Engineer: The target is thiamine S protein from Euryarchaeota: MLCRFTLIPDGDVLVYRGRPGDTYETALLSFGLNPDTALIFRRGRSVPQDEEITGEEAGIFLASSRG

The starting nanobody, numbered sequentially along its chain, is: EVQLVESGGGLVQPGGSLRLSCAASGRPLSTLSTAWYRQAPGKGRELVAGINEADGEIYADSVKGRFTISRDNAKNTLYLQMNSLRPEDTAVYYCVASDKPGIPLPVFREEEFPYWGQGTLVTVSS

Folding the sequences together gives this model.
């Protein structure tokens, strides 16, 4: 299975290649990201990271601001 | 102690395709973050695509949907498949590798990659 994650707002694309049943959290970890600093979006709505990846596209918003 | 040798560059017409190769020695690419950078004449270096040790991939917005990075661990070789080439893709392309694991894909920056090949020229012109 394959899912393309677009970084918001940068537009760069992260590609996850995995197995059916893998979760969004697994994909974030494979990208080297801390799940606590990331939100997953599908069709404009956030989705839980422990949900199985069911689409071919998603968005990632990273919390990057710190004063 | 990682050596990288690029090949596959050349002259191609707009809309064409090329595949770049990067033969590595010294360490297995499967244990490193690796990437392709490019530098157009008169411009700075920019990340094109990268792949980490967990097989996560990143693509710059300017090449998404057209370029694909891959790694053949048995041959210790990194590839860049470039499709739908445009004149703005004209550049010297560099294969690069890190010396440490765990670099987050969005943080792939030049300073994370101490090992660089000598580059291969891609010219896209009619």
């Amino acid at each position: 299975m394959l899912c393309r994650f677009t970084l918001i707002p940068d537009g760069d694309v992260l590609v996850y290649r995995g197995r059916p049943g893998d979760t969004y959290e697994t994909a974030l970890l494979s990208f080297g990201l801390n799940p606590d600093t990331a939100l997953i979006f599908r069709r404009g709505r956030s989705v839980p990271q422990d949900e199985e990846i069911t689409g071919e596209e998603a968005g990632i918003f990273l919390a990057s601001s710190r004063g | 102690e990682v050596q990288l040798v690029e090949s596959g560059g050349g002259l191609v017409q707009p809309g064409g395709s090329l595949r770049l190769s990067c033969a590595a020695s010294g360490r297995p690419l499967s244990t490193l973050s690796t990437a392709w950078y490019r530098q157009a004449p008169g411009k700075g270096r920019e990340l094109v695509a990268g792949i980490n040790e967990a097989d996560g991939e990143i693509y710059a917005d300017s090449v998404k949907g057209r370029f694909t990075i891959s790694r053949d661990n048995a041959k210790n070789t990194l590839y860049l498949q470039m499709n739908s080439l445009r004149p703005e893709d004209t550049a010297v392309y560099y294969c690069v590798a890190s010396d440490k694991p765990g670099i987050p894909l969005p943080v792939f920056r030049e300073e994370e990659f101490p090992y660089w090949g000598q580059g291969t020229l891609v010219t896209v012109s009619s």

Analyst: All structures and binding effects here are computed predictions rather than laboratory measurements.

Engineer: What does Arg109Tyr, in the binder's CDR3, do?

Analyst: It is predicted to bind far worse, so the start remains the working design. Arg109 has no stable contact with the target, and the mutant cannot be placed reliably, which leaves the loss unexplained.

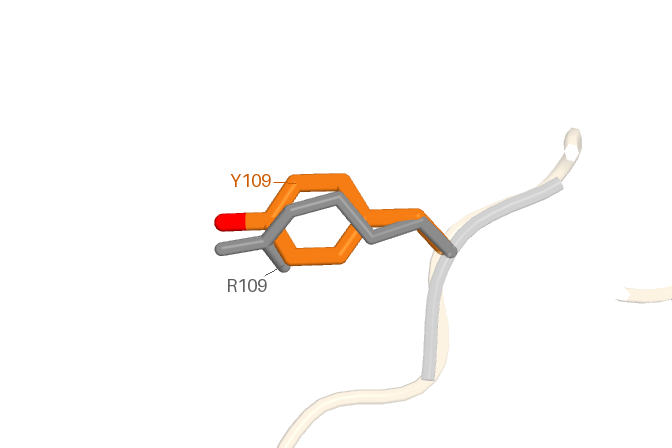
Arg109Tyr is overlaid on the earlier pose, with the old side chain gray and the new one orange; target residues, blue in close-ups, are too distant to appear. Here and below, any dashes link polar atoms that lie close in one sampled model; a bond that most other predictions lack is treated as absent in the text.

Engineer: And Gly56Ala, in CDR2?

Analyst: Predicted affinity is higher, and Ala56 enters the working design. The glycine only grazes the target's Val15, Ser30 and Phe31, whereas alanine rests against Phe31. Its methyl group probably fills a small space beside that hydrophobic residue.

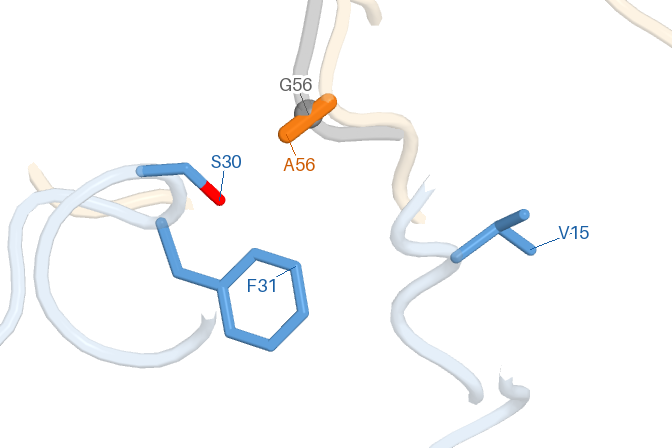
Gly56Ala is shown with target Val15, Ser30 and Phe31.

Engineer: How does Asn52Phe fare in the same loop?

Analyst: The calculation strongly disfavors it, so Asn52 stays. The asparagine hydrogen-bonds to the backbone of target Ser30. A phenyl ring cannot supply that bond and may be too bulky, though the mutant's binding geometry is too uncertain to tell.

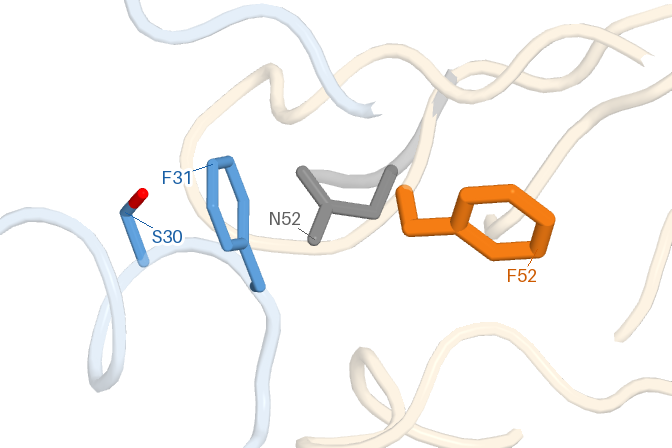
Asn52Phe is overlaid on the earlier pose beside target Ser30 and Phe31.

Engineer: What about Val107Arg, in CDR3?

Analyst: This substitution is predicted to stabilize the complex and is carried forward. Neither valine nor arginine touches the target consistently, so direct contacts do not account for the gain.

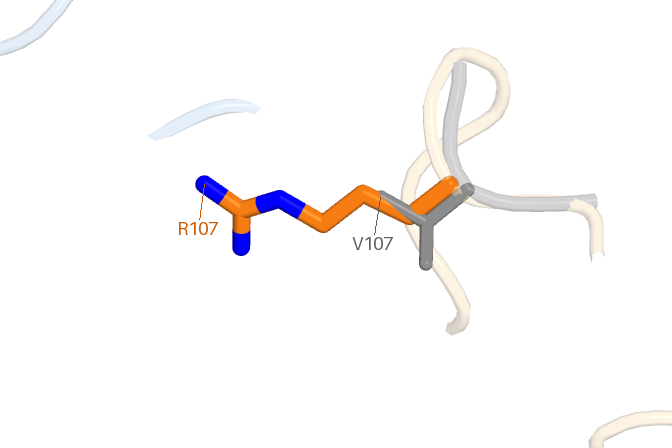
Val107Arg is shown with no target residue close enough to draw.

Engineer: What happens with Ile58Leu, in CDR2?

Analyst: Predicted affinity is about the same, and the working design keeps Ile58. Both side chains lie against target Leu14. They match in size and are both hydrophobic, which probably lets either serve.

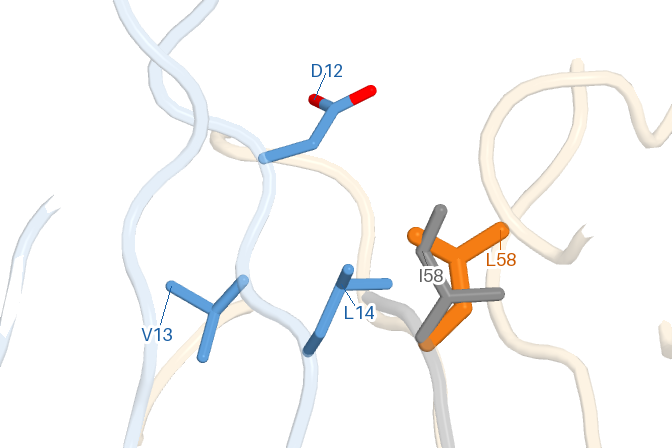
Ile58Leu is shown with target Asp12, Val13 and Leu14.

Engineer: What does Arg109Tyr do in the current working design?

Analyst: Here it is predicted to bind better, and Tyr109 joins Ala56 and Arg107. Neither residue at 109 makes a lasting target contact, so the mechanism is unclear. The reversal suggests a dependence on one or both earlier substitutions. Perhaps Arg107 replaces a useful positive charge, but no mutant isolates that effect.

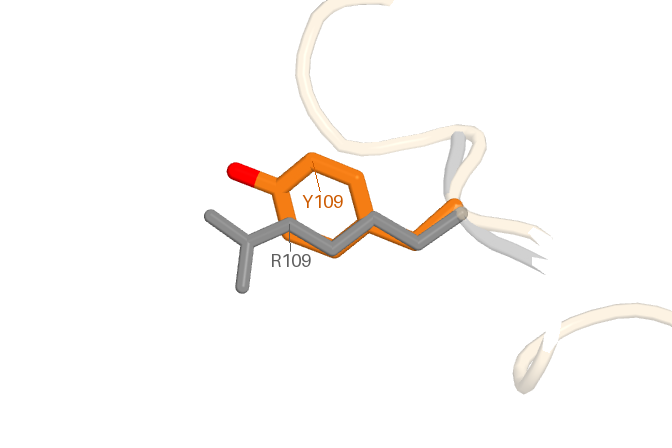
Arg109Tyr is shown with no target residue within drawing range.

Engineer: Back in CDR2, what about Ile58Trp?

Analyst: Predicted affinity is far lower, and the substitution is dropped. Isoleucine sits against target Leu14, while the mutant has no dependable docked arrangement. Since leucine is tolerated, the much larger indole may simply not fit.

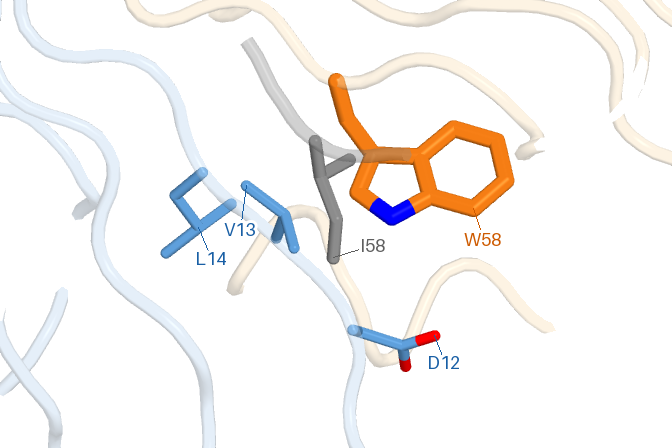
Ile58Trp is shown with target Asp12, Val13 and Leu14.

Engineer: And Ile58Thr?

Analyst: That mutant is predicted to bind much worse, so Ile58 remains. Threonine only brushes target Val13 and Leu14. Binder Pro106 gains contact with Leu14, but binder Lys64 loses the hydrogen bond it makes to the target's Gly11 backbone in the working design. Threonine is branched like isoleucine but smaller and polar, so position 58 seems to need a medium-sized hydrophobic side chain.

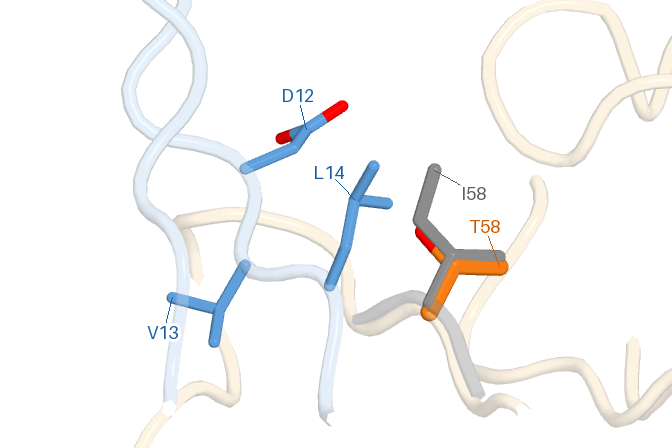
Ile58Thr is shown with target Asp12, Val13 and Leu14.

Engineer: How does Arg107Asn, in CDR3, compare?

Analyst: It is disfavored by the calculation, and Arg107 is retained. Asparagine lightly touches target Arg66, where arginine has no persistent partner, but the bond from binder Lys64 to target Gly11 disappears. The cost may therefore be indirect.

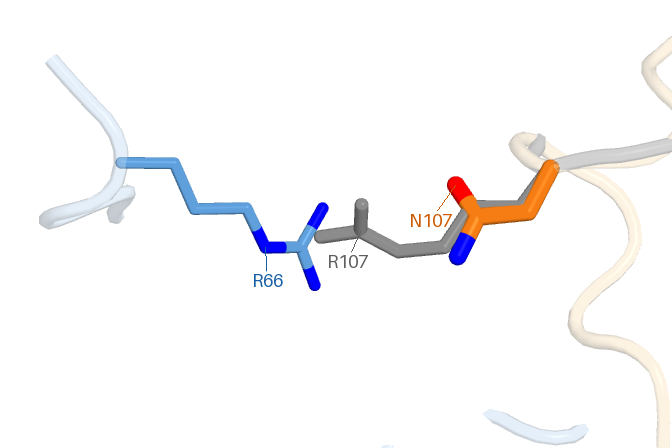
Arg107Asn is shown with target Arg66.

Engineer: What is the effect of Asn52Ser, in CDR2?

Analyst: It is predicted to destabilize the complex greatly and is set aside. The hydrogen bond to the target's Ser30 backbone is lost, as is binder Ala54's packing against Ser30. Serine is polar but probably too short. Taken with the phenylalanine result, this suggests that both reach and hydrogen bonding matter.

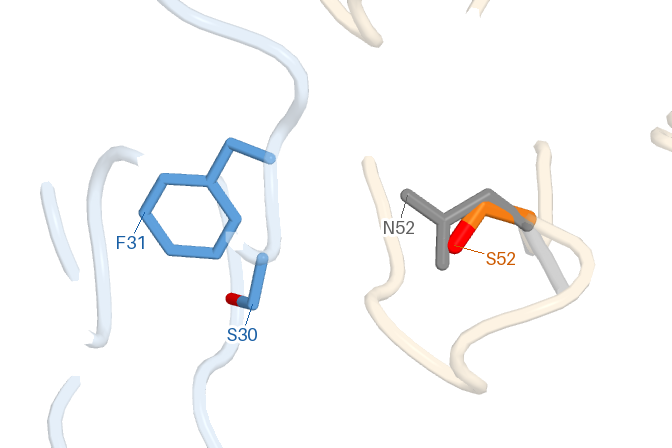
Asn52Ser is shown with target Ser30 and Phe31.

Engineer: And Leu105Met, in CDR3?

Analyst: It is predicted to bind about as well, so Leu105 stays. Methionine preserves the packing against target Leu14 and Phe31 and the main-chain hydrogen bond with Phe31, although binder Pro104 loses contact with target Gly32. A flexible hydrophobic chain of similar size appears adequate.

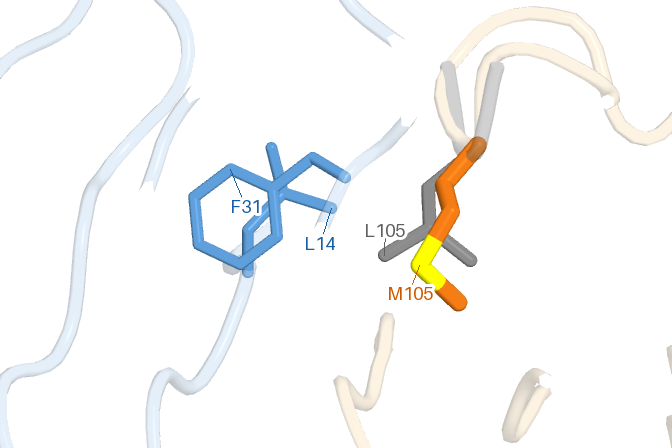
Leu105Met is shown with target Leu14 and Phe31.

Engineer: What about Ser98Ala, earlier in that loop?

Analyst: The calculation is essentially indifferent, and Ser98 is kept. Neither residue engages the target steadily, so the hydroxyl seems to matter little.

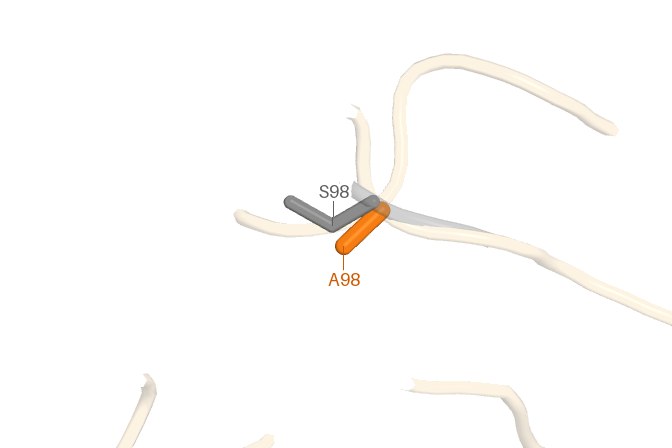
Ser98Ala is shown with no target residue near enough to appear.

Engineer: What does Glu57Val do in CDR2?

Analyst: Predicted affinity is much lower, so Glu57 stays. Valine retains the packing and backbone hydrogen bond with target Val15 but cannot form glutamate's salt bridge to target Arg17. Binder Ala54 also loses contact with target Ser30, and binder Lys64 its bond to target Gly11. Losing the charge pair plausibly loosens the wider interface.

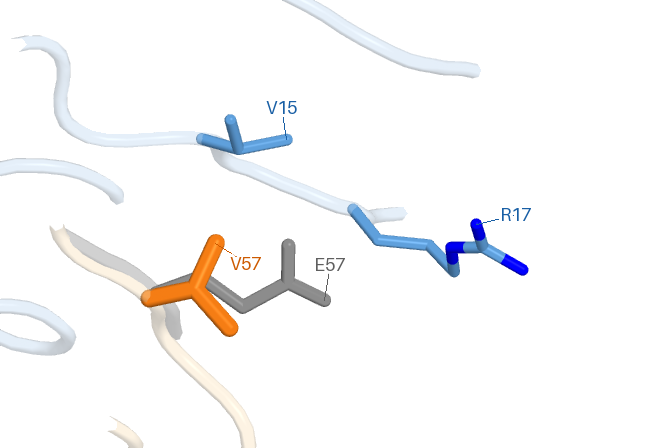
Glu57Val is shown with target Val15 and Arg17.

Engineer: How about Pro106Ile, in CDR3?

Analyst: It is predicted to bind worse and is not adopted. Both residues nestle against target Leu7, Leu33 and Leu62, so the contacts offer no explanation. Proline's ring restricts the backbone and may hold the loop in a suitable shape.

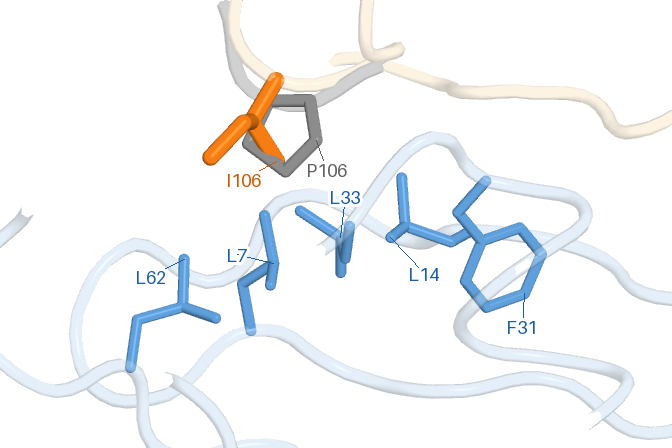
Pro106Ile is shown with target Leu7, Leu14, Phe31, Leu33 and Leu62.

Engineer: And Glu57Asp, in CDR2?

Analyst: It is heavily disfavored by the calculation, leaving the working design unchanged. The mutant yields no trustworthy pose to inspect. Aspartate keeps the charge but is one methylene shorter, so it may fail to reach target Arg17 while its backbone pairs with target Val15. Charge alone appears insufficient.

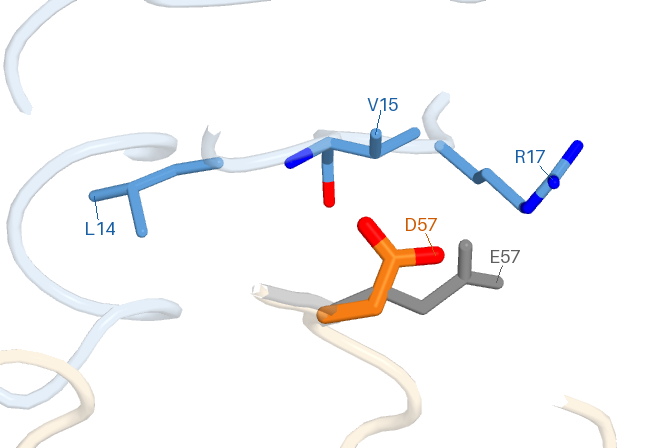
Glu57Asp is overlaid on the earlier pose beside target Leu14, Val15 and Arg17.

Engineer: What happens with Pro104Trp, in CDR3?

Analyst: It is predicted to destabilize the complex severely, so Pro104 remains. Tryptophan keeps proline's contact with target Gly32 and adds target Leu33 and Leu62, while binder Ala54 comes away from target Ser30. The added bulk may shift the binder, or the loop may need proline's rigidity.

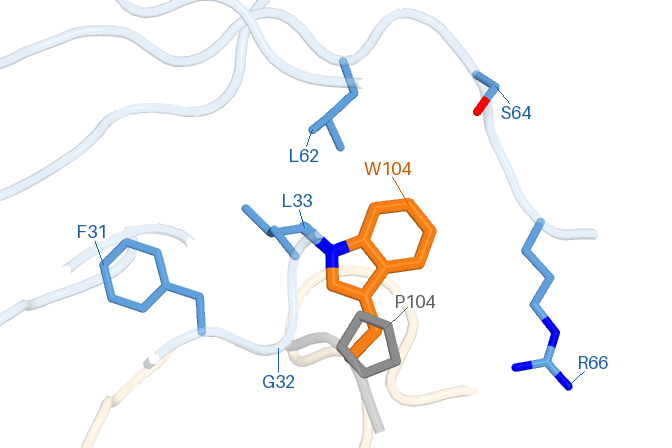
Pro104Trp is shown with target Phe31, Gly32, Leu33, Leu62, Ser64 and Arg66.

Engineer: Which design is best overall?

Analyst: The one carrying Gly56Ala, Val107Arg and Arg109Tyr, which is predicted to bind far better than the start and has a confidently modelled interface. Its sequence is: EVQLVESGGGLVQPGGSLRLSCAASGRPLSTLSTAWYRQAPGKGRELVAGINEADAEIYADSVKGRFTISRDNAKNTLYLQMNSLRPEDTAVYYCVASDKPGIPLPRFYEEEFPYWGQGTLVTVSS

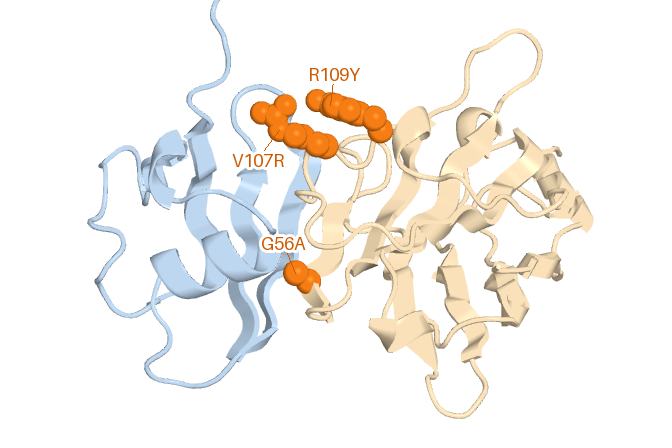
The whole final complex is shown with the target pale blue, the binder pale orange and the side chains that differ from the start as orange spheres.

Engineer: What does this target want from a binder?

Analyst: The predictions favor a CDR2 that pairs with a target strand, through backbone bonds from binder Glu57 and Tyr59 to target Val15 and Val13. Binder framework residues Asp61 and Lys64 extend the interface along target Gly11 to Val13. Within CDR2, the preferred side chains are glutamate at 57 for target Arg17, isoleucine or leucine at 58 for Leu14, asparagine at 52 for the Ser30 backbone, and alanine at 56 against Phe31.

In CDR3, they favor hydrophobic cover: leucine or methionine at 105 against target Leu14 and Phe31, flanked by Pro104 at target Gly32 and Pro106 at target Leu7, Leu33 and Leu62. Binder Arg107 and Tyr109 are favored without steady contacts, the tyrosine only in the design already carrying Ala56 and Arg107.

The predictions argue against large aromatics at binder positions 52, 58 and 104, smaller polar residues at 52 and 58, a shorter or uncharged side chain at 57, and giving up either proline, even for a residue that touches more of the target.